# Mutating a minibinder against a small heat shock protein

The target is a class I small heat shock protein from Deferribacter, or possibly one domain of it. Its binding site combines a helical stretch rich in leucine and isoleucine, strands bearing aromatic and charged side chains, and the neighboring loops.

Target sequence: MSDLPGIKIIHGIINNELGDILKILENILNNRTVFESNYPLMDIAISKDKIKIYVDLPGVKLEDFKVYLYNNNLIIEGFKSENKIGQKVNFLRMERDFFPFRRVVQLPESIYDENITAILKNGVLEIIIDKK

The binder has 64 residues and meets this site with two helices.

Starting binder sequence: SEIEIKRQIYELIFEQDRVLIFGEEEAKKKGISLEDFEKMKQAFLQERVSKILKLVEELEKLRQ

Folding the sequences together gives this model.
Amino acid sequence: MSDLPGIKIIHGIINNELGDILKILENILNNRTVFESNYPLMDIAISKDKIKIYVDLPGVKLEDFKVYLYNNNLIIEGFKSENKIGQKVNFLRMERDFFPFRRVVQLPESIYDENITAILKNGVLEIIIDKK
Amino acid sequence: SEIEIKRQIYELIFEQDRVLIFGEEEAKKKGISLEDFEKMKQAFLQERVSKILKLVEELEKLRQ
């Protein structure tokens, strides 16, 4: 799928970031969502008065993501800033994900922005939703 | 700056992906036929792809 119309595929040019962007565009033009449903990892807990959502966002800064409502869906989206590891290294293994992310949580009832608070602490995003 | 160009690229990607996930539901609420929505979606996606490719070119120029 490297020959999509309207997209210039640069063969043999290796910039991991640019190659990832071109792959994303290829998926979009094939009507495929570009974000895995299992990343970032998330727990959702419901009690009588509250919904609590915990999202693992290690290495993500507050300015790099958004939490908002859309049609009764809570959307968490953003990107991970580039990691500064020693300047002149050769990676033997590189598995850490530095790509954009998005998770969607369909809420069980009508929730408004004033009911939602979000705190990022120790690489975990805690979203508290007051059902009142 | 490179960071700001990258933010613009990802914002456009998020817009496209939102349409892929929620666009049909939104179109139903507005009374838009599935056929019309598909045409609108493809035009929307293609337009954003074009913008992203221009931003990628800008990013490459800054890195030279």
């Amino acid at each position: 799928m490297s020959d999509l119309p309207g997209i210039k595929i640069i063969h043999g040019i290796i910039n991991n970031e640019l190659g990832d962007i071109l792959k994303i565009l290829e998926n979009i033009l094939n009507n495929r969502t570009v974000f895995e449903s299992n990343y970032p990892l998330m727990d959702i807990a419901i009690s009588k008065d509250k919904i609590k959502i915990y999202v693992d966002l290690p290495g993500v800064k507050l300015e790099d993501f958004k939490v908002y409502l859309y049609n009764n869906n809570l959307i968490i989206e953003g990107f991970k800033s580039e990691n500064k590891i020693g300047q002149k290294v050769n990676f033997l293994r590189m598995e850490r994900d530095f790509f954009p992310f998005r998770r969607v949580v369909q809420l069980p009832e009508s929730i408004y922005d004033e009911n939602i608070t979000a705190i990022l602490k120790n690489g975990v995003l805690e979203i508290i939703i007051d059902k009142k | 700056s490179e960071i700001e160009i990258k933010r613009q690229i990802y914002e456009l990607i998020f817009e496209q992906d939102r349409v892929l996930i929620f666009g049909e539901e939104e179109a139903k609420k507005k009374g838009i036929s599935l056929e019309d929505f598909e045409k609108m979606k493809q035009a929307f996606l293609q337009e954003r792809v074009s913008k992203i490719l221009k931003l990628v070119e800008e990013l490459e120029k800054l890195r030279q």

Every structure and every change in binding described here is a prediction, with no measurement behind it. Mutations are always in the binder, and each variant is built from and compared with the parent sequence, meaning the best design so far.

1. R7L replaces an arginine in the binder's first helix that forms a salt bridge with target D64 and rests against target F79. The mutation is predicted to be strongly deleterious, and the binder can no longer be placed reliably. Leucine is shorter and uncharged, so losing the salt bridge is a likely cause.

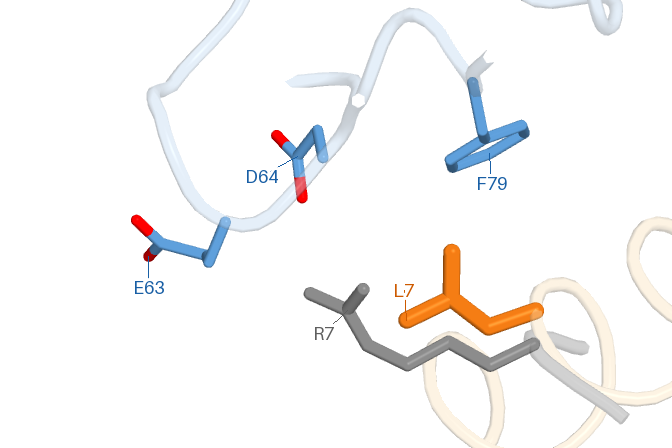
R7L near target E63, D64 and F79, with the old side chain in gray, the new one in orange and target residues in blue. These views use one predicted model apiece and draw its polar contacts as dashes; some don't hold up in repeat predictions, and the text doesn't count them.

2. F14W, L20F and Q42V come together. Binder F14 lies against target F35, E77, G78 and P100, binder L20 touches target I28 and N31, and binder Q42 hydrogen bonds to that same N31. The predicted effect is strongly deleterious, with no dependable model of the complex. The larger rings may crowd the site, and valine cannot keep the hydrogen bond, but these effects cannot be separated.

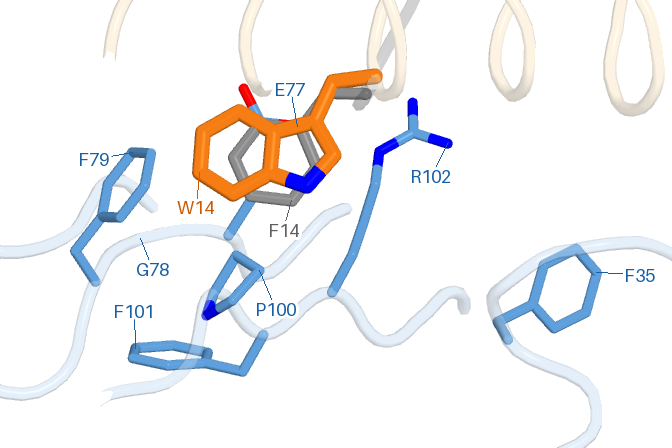
F14W among target F35, E77, G78, P100 and R102.

3. L20Y alone changes the leucine that touches target I28 and N31. It is predicted to be highly deleterious, leaving the binder's position uncertain. Together with the previous variant, this suggests that an aromatic ring fits poorly where the target's helix runs into a loop.

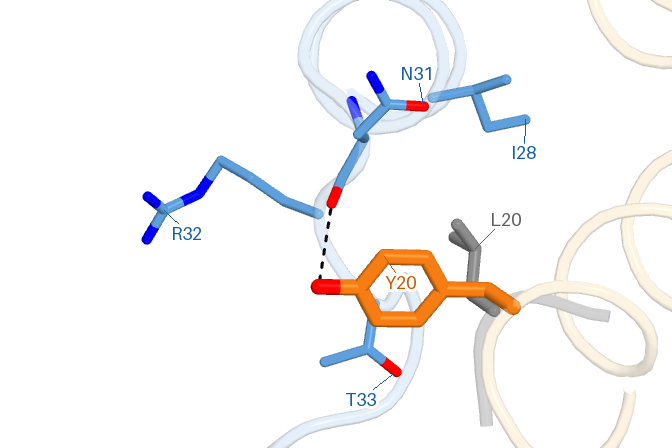
L20Y beside target I28, N31, R32 and T33.

4. E60G removes a side chain in the second helix that contacts target L18. The prediction is neutral, and the parent sequence stays. Glycine only grazes target I13, while binder E2 now sits near the like-charged target E17. The glutamate at position 60 probably contributes little.

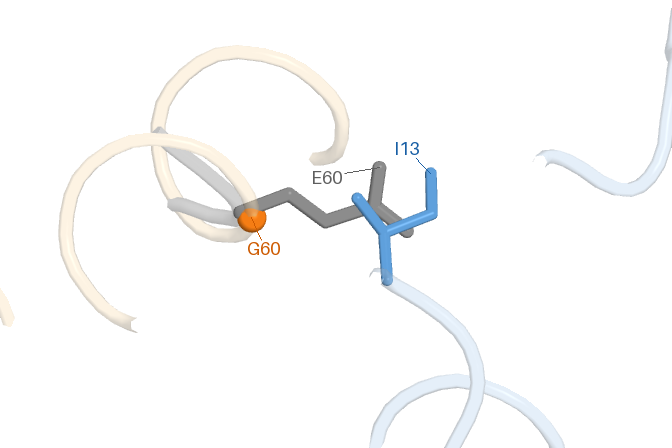
E60G near target I13, with the old binder overlaid on the new pose.

5. D17E lengthens an acidic side chain by one carbon. The aspartate touches target T33, F35 and R102, with a hydrogen bond to T33, another to the target's V34 backbone and a salt bridge to R102. The mutation is predicted to be beneficial and joins the parent sequence. Glutamate keeps the packing and the backbone bond, though not the T33 bond or the salt bridge. Binder L20 and I21 now reach target T33 and binder K6 meets target F98, while binder F14 leaves target P100. The extra length may let neighboring residues settle better against the loop.

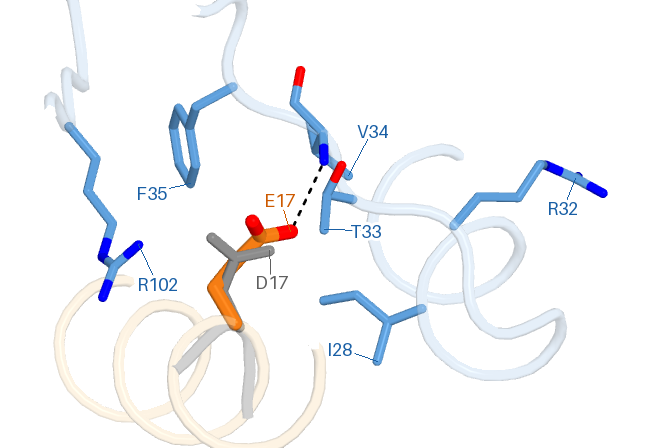
D17E with target T33, V34, F35 and R102.

6. F14H puts a smaller, more polar ring in place of the phenylalanine, which now contacts target F35, E77, G78, F101 and R102. The change is predicted to be deleterious. Histidine retains only the E77 contact, and elsewhere binder K6 loses target F98 and binder F22 loses target N73. Histidine probably fills this hollow less well.

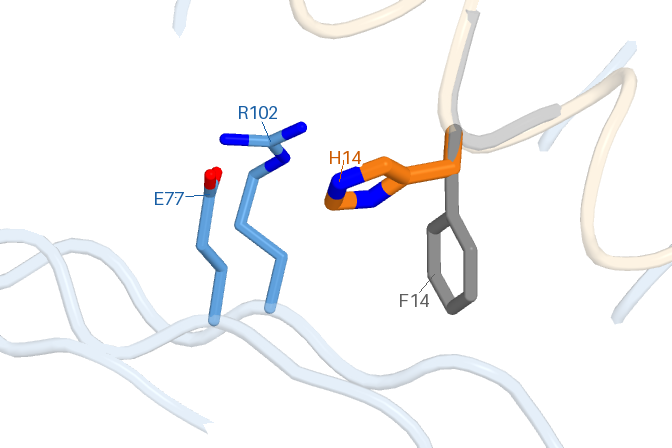
F14H near target E77 and R102, with the old binder overlaid on the new pose.

7. R18F, I21D and E26D all alter the first helix. Binder R18 hydrogen bonds to target Y68, binder I21 touches target T33, and binder E26 touches target Y70 and hydrogen bonds to target N71. The combination is predicted to be beneficial, and all three are carried forward. The new F18 lies against target Y68 and Y70, the new D21 forms a salt bridge with target R102, and the new D26 touches and hydrogen bonds to target Y70. A ring beside the tyrosines and an acid beside the arginine both look like good matches, though no single mutation can take the credit.

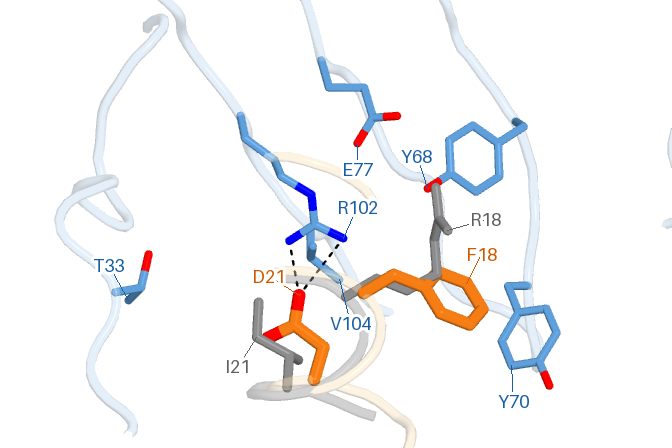
R18F and I21D with target T33, Y68, Y70 and R102.

8. R7G, I13E and L45H span both helices. Binder R7 pairs with target D64 and touches target F79, binder I13 meets target I24 and F35, and binder L45 meets target I28. This variant is predicted to be strongly deleterious and has no trustworthy bound structure. It removes a salt bridge and puts polar groups against a greasy surface, either of which could be responsible.

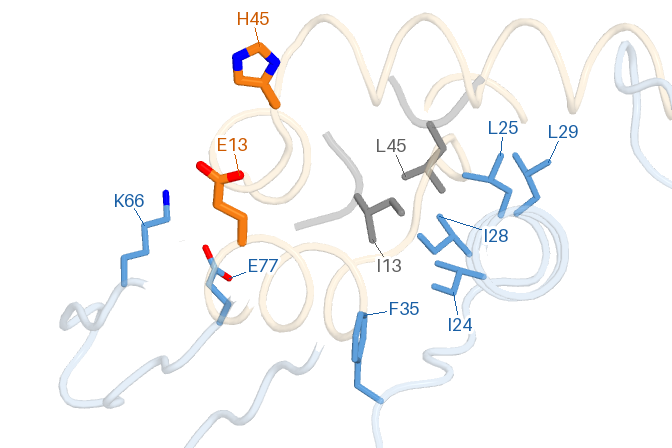
I13E and L45H near target I24, I28 and F35, with the variant overlaid on the earlier design's pose.

9. F14N and F18Y replace two phenylalanines. The first sits among target F35, E77, G78, P100 and R102, and the second against target Y68 and Y70. A large deleterious effect is predicted, and no clear binding mode emerges. Losing the ring at position 14 is a plausible cause, given the histidine result, although the added hydroxyl at 18 may also matter.

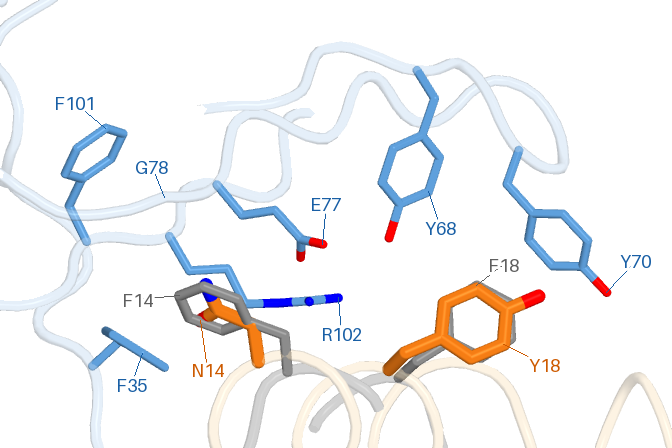
F14N and F18Y with target F35, Y68, Y70, E77 and R102.

10. K30N changes a lysine in the first helix that has no lasting contact with the target. It is predicted to be strongly deleterious, with the binder's placement in doubt. The contacts do not explain this. Asparagine favors helices less than lysine does, but that is only a guess at the cause.

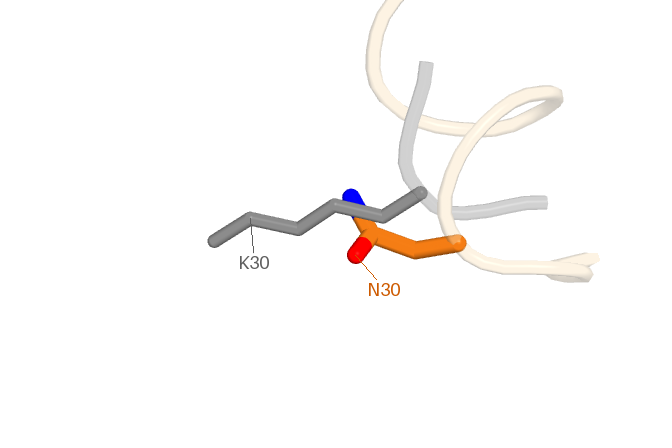
K30N, with the variant overlaid on the earlier design's pose and no target residue close enough to draw.

11. F14H is now tried in the current parent sequence, where the phenylalanine touches target F35, E77, G78, P100 and R102. The prediction is again deleterious. Histidine keeps all of these except P100 and adds hydrogen bonds to the target backbone at G78 and F101. Those bonds apparently do not repay the cost of burying a more polar ring.

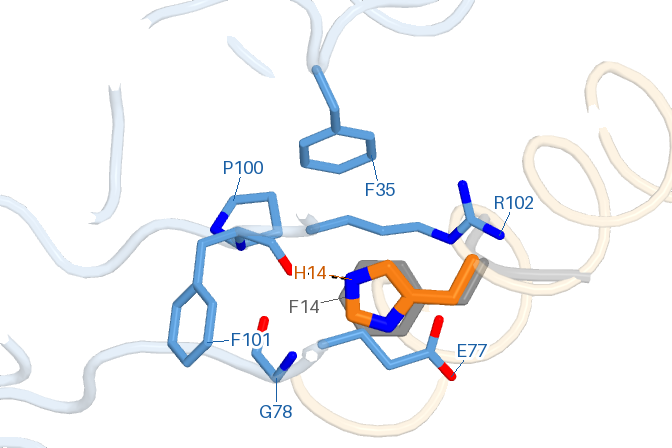
F14H among target F35, E77, G78, P100, F101 and R102.

12. I13N, F14A and L20M change the isoleucine on target I24 and F35, the phenylalanine between target F35 and the strands, and the leucine on target I28 and N31. Together they are predicted to be highly deleterious, and the complex cannot be modelled with confidence. Asparagine and alanine give up much hydrophobic surface, which is the likeliest reason, while methionine's share is unknown.

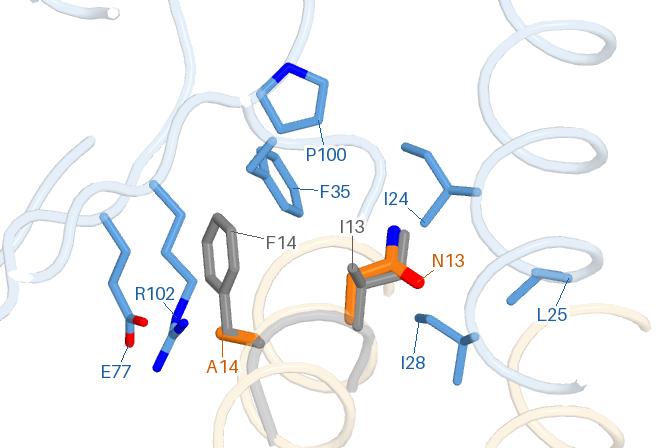
F14A and I13N near target I24, F35, E77 and P100, with the variant overlaid on the earlier design's pose.

13. F14Y adds a hydroxyl to the ring lying against target F35 and the strands, and Q16V replaces a glutamine that touches target I28. The pair is predicted to be strongly deleterious, with no reliable placement on the target. There may be no room for the hydroxyl, or the beta-branched valine may unsettle the helix.

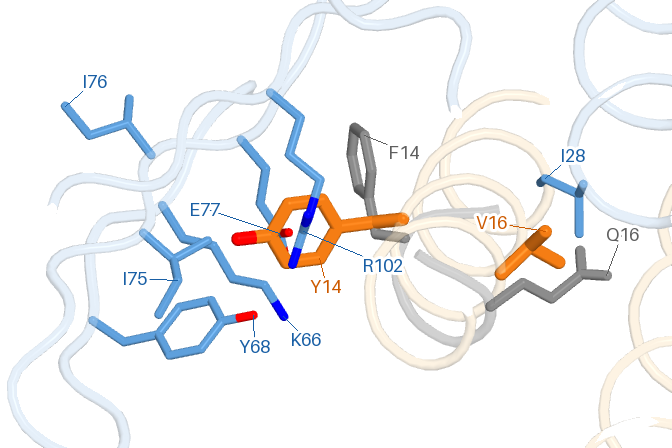
F14Y and Q16V near target I28, E77 and R102, with the variant overlaid on the earlier design's pose.

14. F22V, V56W and E60Y remove one aromatic side chain and add two. Binder F22 covers target Y70, N73 and I75, binder V56 touches target L18 and I21, and binder E60 touches target I10. The predicted result is strongly deleterious. On the target, valine reaches only Y70, tryptophan meets I14 and I21, and tyrosine stays on I10. Binder K6 also loses its salt bridge with target E82, and binder I9 leaves target I21. Thinner packing on the strands, or a shift forced by the new bulk, could account for the outcome.

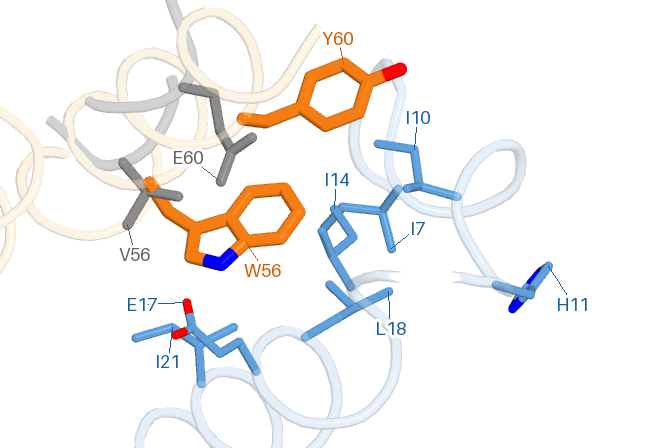
V56W and E60Y with target I10, I14, L18 and I21.

15. E17D, F18R and D21I restore three starting residues. In the parent sequence, E17 contacts target T33, F35 and R102, binder F18 lies on target Y68 and Y70, and binder D21 pairs with target R102. The reversal is predicted to be strongly deleterious. The restored D17 forms a salt bridge with target R102, but the isoleucine only brushes that arginine. The restored R18 bonds to target Y68 and E77, yet brings its positive charge close to target R102. That repulsion and the lost ring may outweigh the new polar contacts.

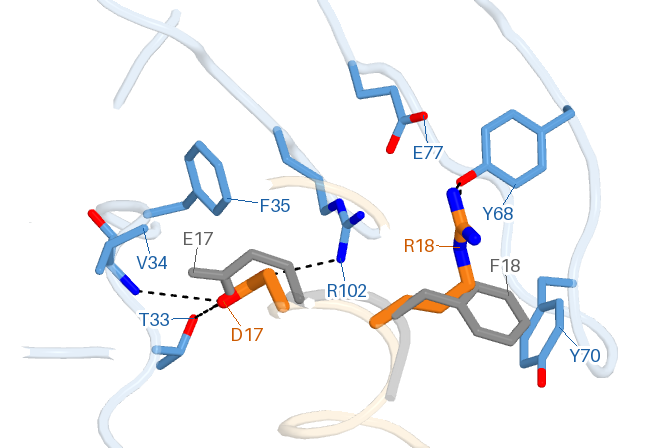
E17D and F18R with target T33, Y68, Y70, E77 and R102.

16. Q16A trims the glutamine on target I28, and R63Q replaces an arginine that forms a salt bridge with target E17. The pair is predicted to be beneficial, and this variant becomes the parent sequence. Alanine still touches target I28, and the new glutamine hydrogen bonds to target N15 and E17. Binder I3, K6 and Y10 all gain contact with target F98, although Y10 leaves target F79. Alanine's preference for helices, the new bonds and the shifted packing could each contribute.

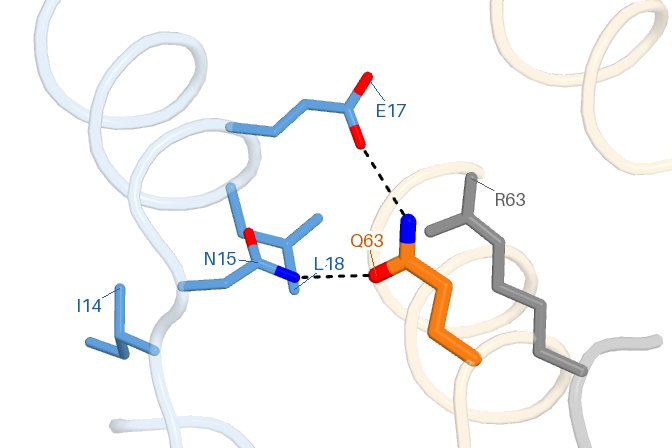
R63Q beside target I14, N15, E17 and L18.

17. E17Q is combined with F22T. Binder E17 now touches target T33 and F35, hydrogen bonds to the target's V34 backbone and forms a salt bridge with target R102, while binder F22 covers target Y70, N73 and I75. The prediction is strongly deleterious. Glutamine keeps the packing but neither polar interaction, and threonine reaches only target Y70. Both the missing charge and the missing ring may count.

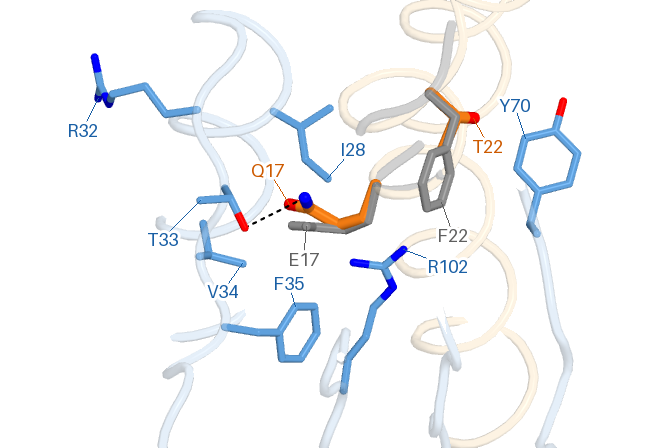
E17Q and F22T with target T33, V34, F35, Y70 and R102.

18. E17R and F22D change the same two residues, the glutamate paired with target R102 and the phenylalanine over target Y70, N73 and I75. They too are predicted to be highly deleterious, and no convincing bound arrangement appears. Arginine would probably repel target R102, and aspartate is a poor match for a largely nonpolar patch.

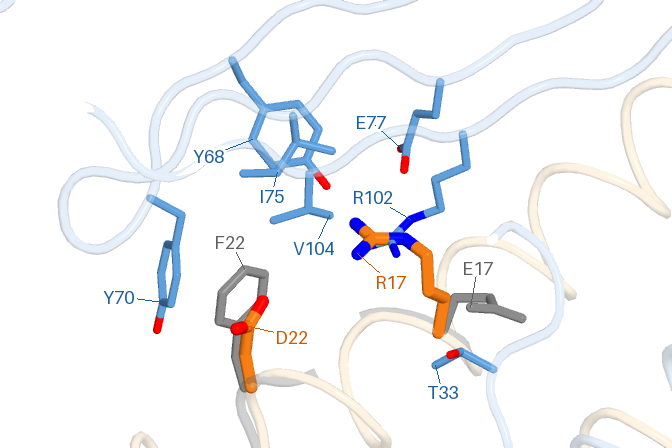
E17R and F22D near target T33, Y70, I75 and R102, with the variant overlaid on the earlier design's pose.

19. K30N is tried in the updated parent sequence, where the lysine still has no persistent partner on the target. This time it is predicted to be neutral, and it is not kept. Asparagine also makes no regular contact, although binder E25 and K29 gain hydrogen bonds to target N71. The earlier penalty may therefore reflect the sequence background or uncertainty in the prediction, more than a need for lysine.

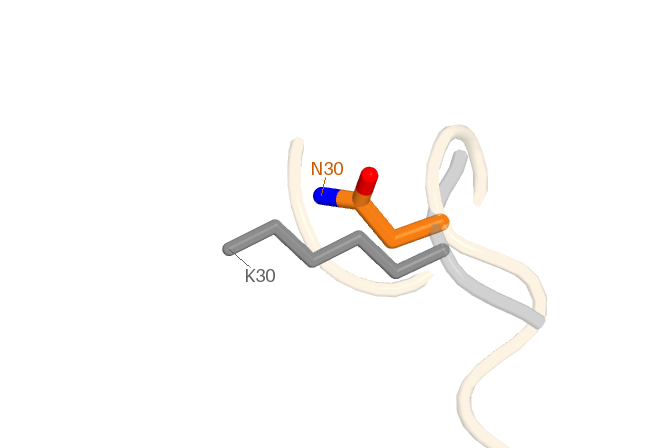
K30N, with no target residue close enough to draw.

The best design overall is variant 16, which carries Q16A, D17E, R18F, I21D, E26D and R63Q. Relative to the start, this set is predicted to be strongly beneficial, and the interface is modelled with confidence.

Final binder sequence: SEIEIKRQIYELIFEAEFVLDFGEEDAKKKGISLEDFEKMKQAFLQERVSKILKLVEELEKLQQ

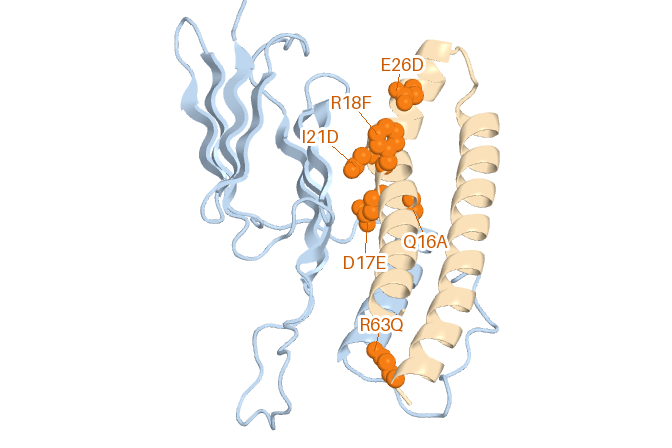
The final complex, with the target in pale blue, the binder in pale orange and side chains that differ from the start as orange spheres.

The predictions favor a binder whose first helix lays nonpolar rings against the target's strands. The clearest case is phenylalanine at binder position 14, beside target F35, E77, G78 and R102: every variant that replaces it fares worse, even when it gains hydrogen bonds. Phenylalanines at binder 18 and 22, covering target Y68, Y70 and I75, also appear favored, though that evidence comes from combined mutations.

Around these rings, the predictions favor complementary charges. Glutamate at binder 17 and aspartate at 21 face target R102, and arginine at binder 7 faces target D64. In the best model, binder I9, I13, L45, V49, I52 and L53 give the target's greasy helix a nonpolar partner, with leucine at 20 beside the adjoining loop. Alanine suffices at binder 16, and hydrogen bonding side chains suit 26 and 63.

The changes to avoid, on these predictions, are a more polar or differently sized residue at binder 14, an aromatic ring at 20, a small or polar residue at 22 and loss of the arginine at 7. Polar groups at binder 13 or 45 and positive charge near target R102 also look unfavorable, though they appear only alongside other mutations.